# Mutations in an antibody Fv against ribosomal protein bL21

Target, large ribosomal subunit protein bL21 from Planctomycetota: MYAIIVDGGRQYKVEPGMELDVDFREIAEGESLTFEKVLAVSGDSGMTLGSPTVSGASVTASVLGTIQDKKIYIQKFRRRKNSKRRTGHRQSHTRVKIEKIAGV

Starting Fv, numbered sequentially along each chain: VH: QITLKESGPTLVKPTQTLTLTCTFSGFSLADDPGLDSWIRQPPGKALEWLASILLPDVKGYNPSLKSRLTVTKDTSKNQVVLTMTNMDPVDTATYYCARRTYDSEYYWGQGTLVTVSS VL: DIQMTQSPSSLSTSVGDRVTITCRASQDIRSELAWYQQKPGKAPKLLIYDASTLQSGVASRFSGSGSGTDFTFTISSLQPEDVATYFCQQTFLGPLTFGQGTKLEIK

In silico complex, binder last:
């Protein structure tokens, strides 16, 4: 059984027990998170394809923590002898464990 | 600006296989999630949904036509393709491709008339 | 399959008049209903989705209401450019099905 979800403009194929890194949000470890934008669900009785979403479907997950990605440095060169300036850009993600696919 | 254009034959003989291509412009299929559909309209009649595709392996078909239909999505070519086997004169219709996004944006192609006749 | 019954099949009225078109689903589709405008030789244009939400760029004289099985589409003040055929579509469950259409004309 799996579902196709959208979160933060990204599409994910998910199944129960799977770990997934999604866009950062302030939710504590152990708390529950629900993805309500479900585009498709595949189960034992076949495929349910949304129009564009599957009405009433959701995916629940538990928060495992915050994951910090690599730093991306943006280097700017000012005209002539002015300072070289680096701006650090850090991307954070929320790691979740997919618990169940509901509403189908 | 996003556009969809249907292409393929306009005249098909009975029993032949129809292949229609929907070509997307103004964005990349690889980068944008969306549901792409084929819908037809016989002259003077209601619209009829044929098939929809979200991912190459995530698709659905009109149950009454399922044995005759195949839909594919090729993101490298920015195309969605419909194949319909064993064409019959009753399949004469204007065929549209359409796209819906999860943000409820809707796009339709201009349609292509396919006539099935000896 | 979910049958969509649309009425009336045709309607002739005057510029400035209020136009009402109804659509009934054969089963509960919640609010998963769209309304389209189609002019001869053109693709359908989406006006309303989720029963009552106006598509971006669509004139405010168009509106929709209803839930469950009974739905209404309204043009508050008919304009000359509104001459078209109008369709409902349920978006709740495949196969996605359409109403037969309402042909709107001006007297």
């Amino acid at each position: 059984m799996y579902a196709i979800i959208v979160d933060g403009g990204r599409q994910y194929k998910v199944e129960p027990g799977m770990e997934l890194d999604v866009d950062f949000r302030e939710i504590a470890e152990g708390e529950s998170l629900t993805f309500e934008k479900v585009l498709a669900v595949s189960g034992d009785s076949g495929m349910t394809l949304g129009s564009p979403t599957v009405s009433g479907a959701s995916v629940t997950a538990s928060v495992l923590g915050t994951i910090q990605d690599k730093k991306i440095y943006i280097q700017k060169f000012r005209r002539r002898k002015n300072s070289k300036r680096r701006t650090g850009h850090r991307q954070s993600h929320t790691r979740v464990k997919i618990e169940k696919i509901a509403g189908v | 600006q996003i556009t969809l254009k249907e292409s393929g034959p306009t005249l098909v003989k009975p029993t032949q296989t129809l292949t229609l291509t929907c070509t997307f412009s103004g964005f990349s299929l690889a980068d944008d999630p969306g549901l792409d559909s084929w819908i037809r309209q016989p002259p003077g009649k209601a619209l009829e949904w044929l098939a929809s595709i979200l991912l190459p392996d995530v698709k659905g078909y009109n149950p009454s036509l399922k044995s005759r239909l195949t839909v594919t999505k090729d993101t490298s070519k920015n195309q969605v393709v419909l194949t319909m086997t064993n064409m019959d004169p009753v399949d004469t219709a204007t065929y549209y491709c359409a796209r819906r996004t999860y943000d409820s944006e809707y796009y339709w192609g201009q349609g292509t008339l396919v006539t099935v006749s000896s | 399959d979910i049958q969509m019954t649309q009425s009336p099949s045709s309607l002739s009225t005057s510029v400035g008049d209020r136009v009402t078109i109804t659509c009934r689903a054969s089963q509960d589709i919640r609010s998963e209903l769209a309304w389209y405008q189609q002019k001869p030789g053109k693709a359908p244009k989406l006006l309303i989705y989720d029963a009552s939400t106006l598509q971006s760029g669509v004139a405010s004289r168009f509106s929709g209401s209803g839930s469950g099985t009974d739905f209404t589409f309204t043009i508050s003040s008919l304009q000359p450019e509104d001459v078209a055929t109008y369709f409902c579509q349920q978006t709740f469950l495949g196969p996605l099905t359409f109403g037969q259409g309402t042909k709107l004309e001006i007297k």

All structures and binding outcomes here are computed predictions, not experimental measurements.

## Mutant 1

Three heavy-chain mutations, L to M at position 55, R to Y at 100 and Y to F at 102, are together inferior by the score. In the starting design, heavy L55 rests on target I4, heavy Y102 lies against target V6, and heavy R100 grazes target S51. The mutant cannot be placed reliably, so its contacts are unknown. The starting Fv remains the working design.

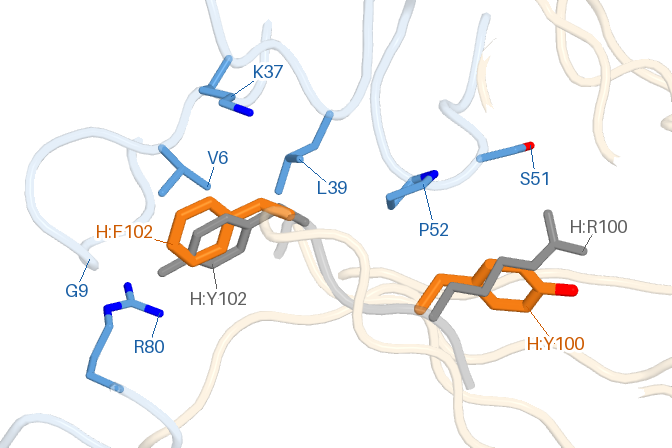
Heavy Y to F at 102 and R to Y at 100, with old side chains gray, new ones orange, and target residues including V6 and S51 blue. Only one of the repeated predictions is pictured each time, with dashes for its possible hydrogen bonds; the text follows the consensus of the predictions, so the two can differ.

## Mutant 2

Heavy L to A at position 55, heavy Y to I at 102 and light T to G at 91 are strongly disfavored by the calculation and dropped. These mutations shrink side chains that meet target I4, V6 and, marginally, S51, respectively. Lost packing is plausible, but no dependable binding geometry emerges to confirm it.

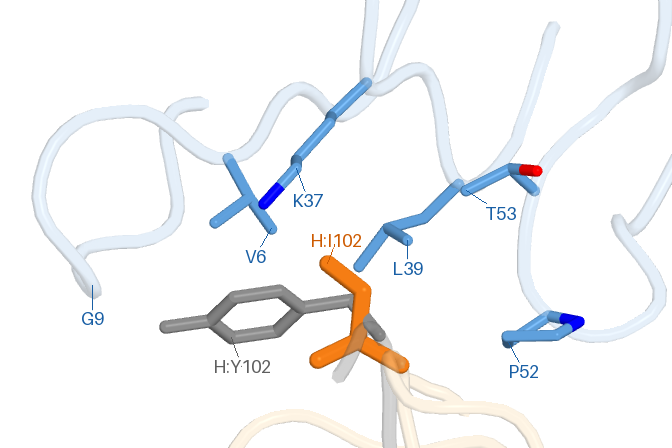
Heavy Y to I at 102, with target V6, K37, L39 and P52.

## Mutant 3

With heavy P to L at position 33 and Y to R at 102, predicted affinity is lower. The original residues lie against target Q11 and V6, respectively. Arginine's charge may suit the nonpolar valine poorly, although the mutant's placement is too uncertain to tell. Neither mutation is kept.

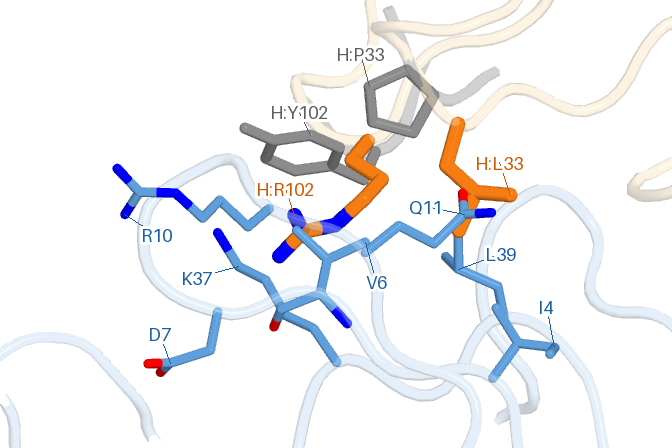
Heavy Y to R at 102 and P to L at 33, overlaid on the earlier pose, with target V6 and Q11.

## Mutant 4

Heavy P to F at position 56, Y to I at 102 and S to K at 104 are favored by the calculation and give the new working design. Heavy P56 has no persistent contact, whereas F56 spreads across the target strand residues I4, Q11, Y12 and K13. Heavy I102 retains target V6 and adds K37, P52 and T53, while heavy K104 has no stable partner.

Elsewhere, heavy P33 gains target V6, heavy L35 gains target S51 and P52, and light R30 loses its hydrogen bond to target S55. Broader nonpolar packing probably helps, but no mutation is isolated, and heavy I102 also occurs in the disfavored mutant 2.

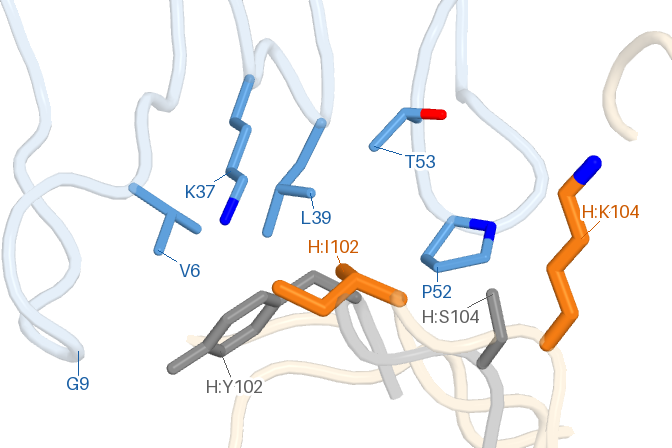
Heavy Y to I at 102 and S to K at 104, with target V6, K37, P52 and T53.

## Mutant 5

Heavy F to W at position 56 and T to I at 101 give much lower predicted affinity and are discarded. Tryptophan keeps target I4, Q11 and Y12 but loses K13, suggesting that the larger ring fits differently. Heavy 101 only brushes target P52 before and after, while heavy L35 loses target S51.

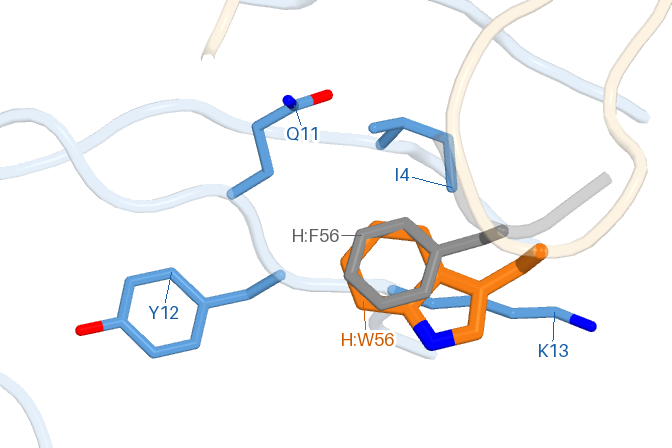
Heavy F to W at 56, with target I4, Q11, Y12 and K13.

## Mutant 6

A mutant carrying heavy D to S at position 31, L to D at 35 and L to F at 54 is far inferior by the score. In the working design, heavy D31 skims target G9, heavy L35 covers target L49, S51 and P52, and heavy L54 meets target L39 and L49. Charge or extra bulk could disrupt this largely hydrophobic patch, though the modelled complex is unreliable. The working design stands.

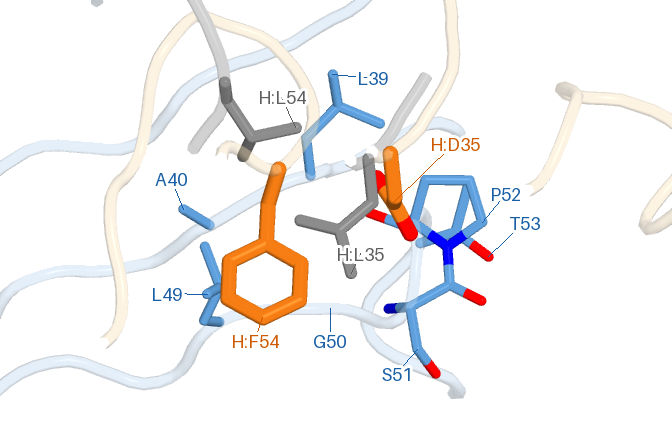
Heavy L to F at 54 and L to D at 35, overlaid on the earlier pose, with target L39, L49, S51 and P52.

## Mutant 7

Heavy L to W at position 54, heavy R to N at 100 and light L to Y at 93 are strongly disfavored and set aside. Beforehand, heavy R100 contacts target S51 and P52 and hydrogen-bonds to the S51 backbone, while light L93 grazes target T48, L49, S51 and V54. The new contacts cannot be established. As in mutant 6, an aromatic ring at heavy 54 may crowd target L39 and L49.

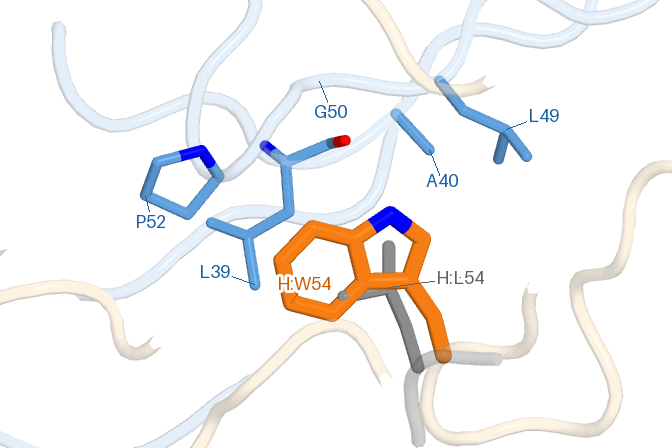
Heavy L to W at 54, with target L39, L49 and P52.

## Mutant 8

Combining heavy R to V at position 100 with light Q to K at 55 raises predicted affinity, and both enter the working design. Valine retains target P52 but gives up arginine's packing and hydrogen bond at target S51. Heavy I102 also loses target K37, and light 55 has no lasting contact in either form. The contacts do not explain the gain, although removing a partly buried charge might contribute.

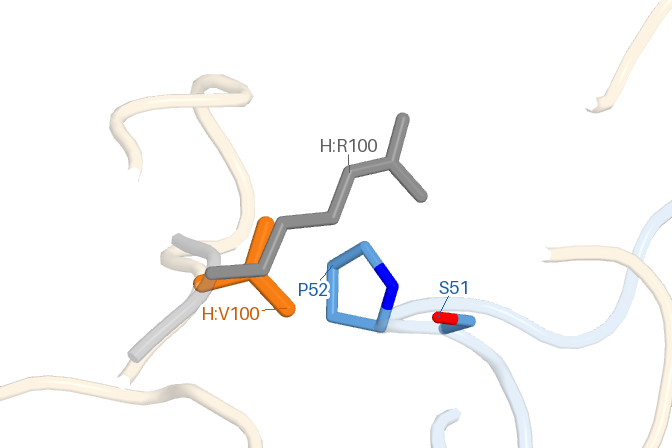
Heavy R to V at 100, with target S51 and P52.

## Mutant 9

Heavy D to L at position 31 and P to L at 33 are far inferior by the score and are not retained. Heavy 31 loses its faint contact with target G9, while heavy L33 keeps target V6 and Q11 and adds G9. Light E32 gains target S55, but heavy F56 loses target K13. Proline's restraint on the CDR-H1 backbone may matter more than added packing.

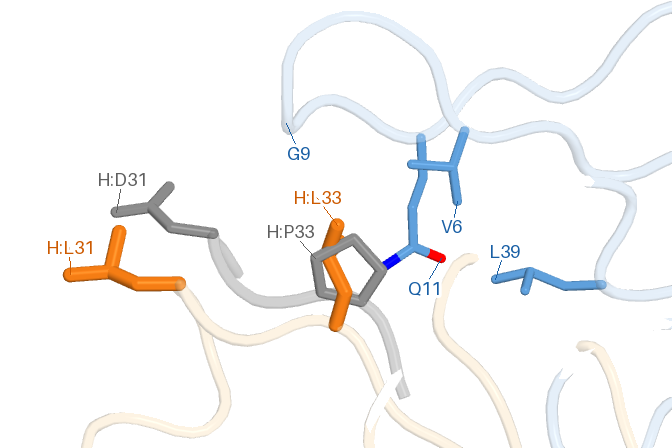
Heavy P to L at 33 and D to L at 31, with target V6, G9 and Q11.

## Mutant 10

After heavy F to L at position 56 and V to L at 100, predicted affinity is much lower. Heavy L56 holds target I4, Q11 and Y12 but not K13. Heavy L100 adds target S51 to P52, and light E32 gains target S55. These additions may not compensate for losing the flat aromatic surface. The working design is unchanged.

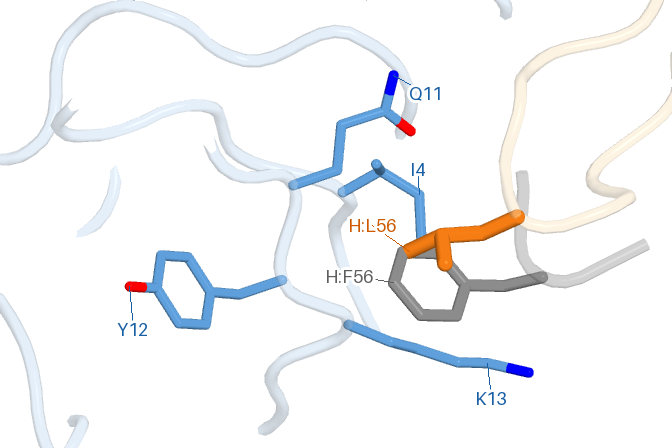
Heavy F to L at 56, with target I4, Q11, Y12 and K13.

## Mutant 11

Heavy F to Y at position 56, heavy I to V at 102 and light L to H at 96 are disfavored by the calculation and dropped. Tyrosine preserves phenylalanine's contacts and adds a hydrogen bond to the target Q11 backbone, and light H96 meets target S51 more fully than leucine does. The shorter heavy V102, however, only brushes target V6, K37, L39 and P52, whereas isoleucine sits firmly against P52. Looser packing or the cost of desolvating polar groups may outweigh the new bond.

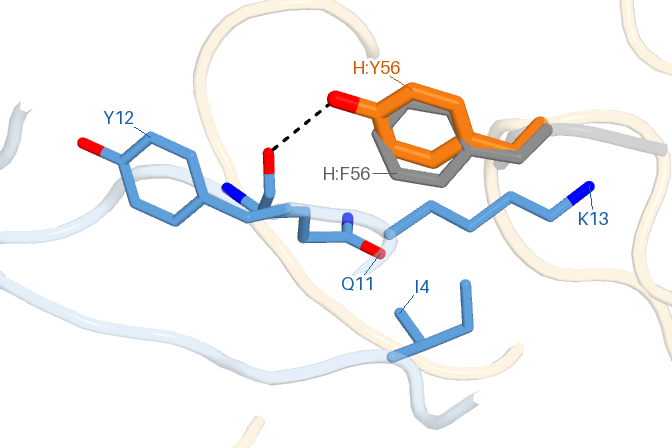
Heavy F to Y at 56, with target I4, Q11, Y12 and K13.

## Mutant 12

Heavy A to D at position 30, F to E at 56 and V to R at 100 sharply lower predicted affinity, and none is kept. Heavy 30 loses a marginal contact with target Q11, and heavy E56 holds none of phenylalanine's partners. Heavy R100 regains packing and hydrogen bonding with target S51, and heavy I102 gains target L39, apparently without offsetting the uncovered strand surface.

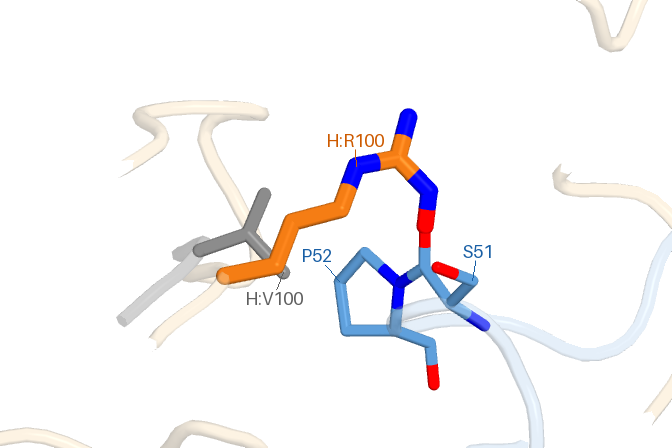
Heavy V to R at 100, with target S51 and P52.

## Mutant 13

Heavy L to P at position 55, heavy T to D at 101 and light T to G at 91 are superior by the score and join the working design. Proline keeps target Q11, adds target L39 and may stiffen CDR-H2. Heavy 101 and light 91 still only graze target P52 and S51, respectively. Heavy K104 now hydrogen-bonds to the target S51 backbone, while heavy I102 loses target P52. The benefit may come from loop rearrangement and cannot be assigned to one mutation.

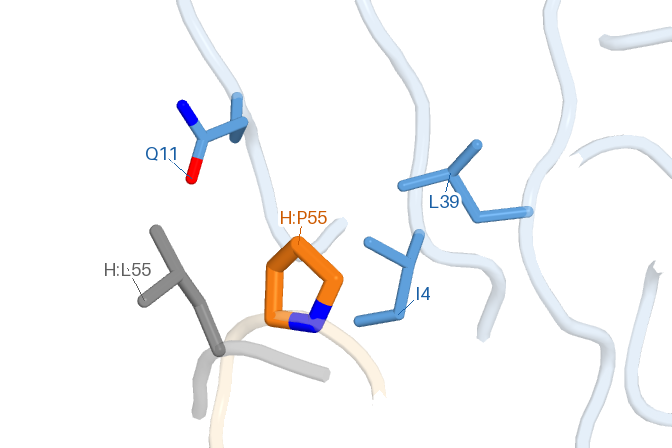
Heavy L to P at 55, with target I4, Q11 and L39.

## Mutant 14

Heavy F to E at position 56, D to T at 101 and K to G at 104 are strongly disfavored and discarded. Glutamate retains only target I4, and glycine removes lysine's bond to target S51 and its contact with P52. Heavy 101 stays marginal. Either loss could account for the decline.

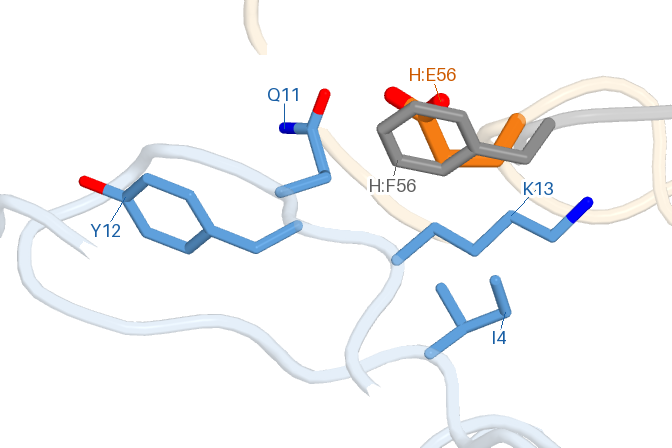
Heavy F to E at 56, with target I4, Q11, Y12 and K13.

## Mutant 15

With heavy P to H at position 33 and light G to H at 91, the mutant is far inferior by the score and is not adopted. Heavy H33 keeps target V6 but exchanges Q11 for G9, while light 91 still skims target S51. Heavy D32 gains a backbone hydrogen bond to target Q11 and light E32 gains target S55, but heavy K104 loses its bond to target S51. The bulkier histidines may displace neighboring loops.

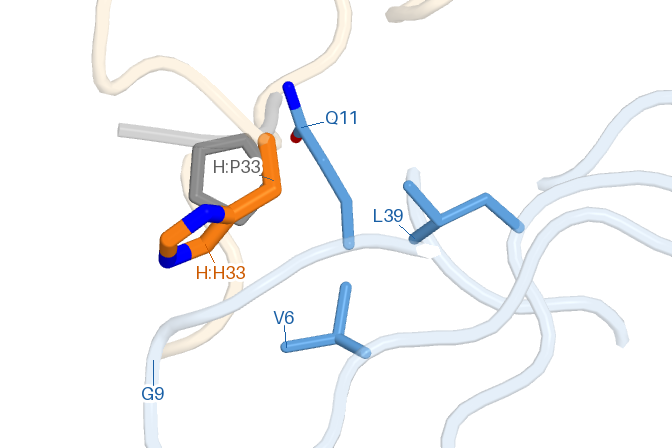
Heavy P to H at 33, with target V6, G9 and Q11.

## Final design and target preferences

Mutant 13 is the best design, with a confidently modelled interface and much higher predicted affinity than the start. It carries heavy P55, F56, V100, D101, I102 and K104, and light K55 and G91.

Final sequence: VH: QITLKESGPTLVKPTQTLTLTCTFSGFSLADDPGLDSWIRQPPGKALEWLASILPFDVKGYNPSLKSRLTVTKDTSKNQVVLTMTNMDPVDTATYYCARVDIDKEYYWGQGTLVTVSS VL: DIQMTQSPSSLSTSVGDRVTITCRASQDIRSELAWYQQKPGKAPKLLIYDASTLKSGVASRFSGSGSGTDFTFTISSLQPEDVATYFCQQGFLGPLTFGQGTKLEIK

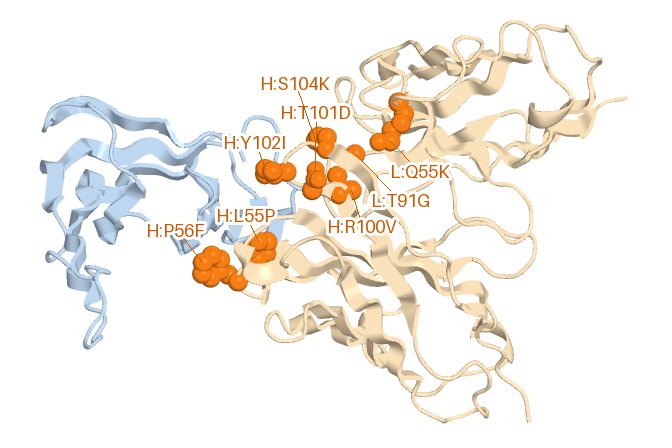
The final complex, with the target pale blue, the binder pale orange and side chains differing from the start as orange spheres.

The predictions favor a largely hydrophobic heavy-chain surface, though every preference is inferred from combined mutations. Heavy F56 covers target I4 and Q11 to K13, supported by prolines at heavy 33 and 55 and by heavy V58 on target I4 and M47. Aliphatic heavy L35, L54 and V100 cover the patch around target L39, L49 and P52, and heavy I102 meets target K37.

Polar contacts complete the site: heavy K104 bonds to the target S51 backbone, light G94 pairs backbone to backbone with target L49, and light E32 bonds to target S55, which light R30 and F92 also touch.

The calculation disfavors every mutant that replaces heavy F56 or P33, puts an aromatic residue at heavy 54, charges heavy 35 or removes heavy K104. It favors preserving nonpolar fit over simply adding bulk or hydrogen bonds.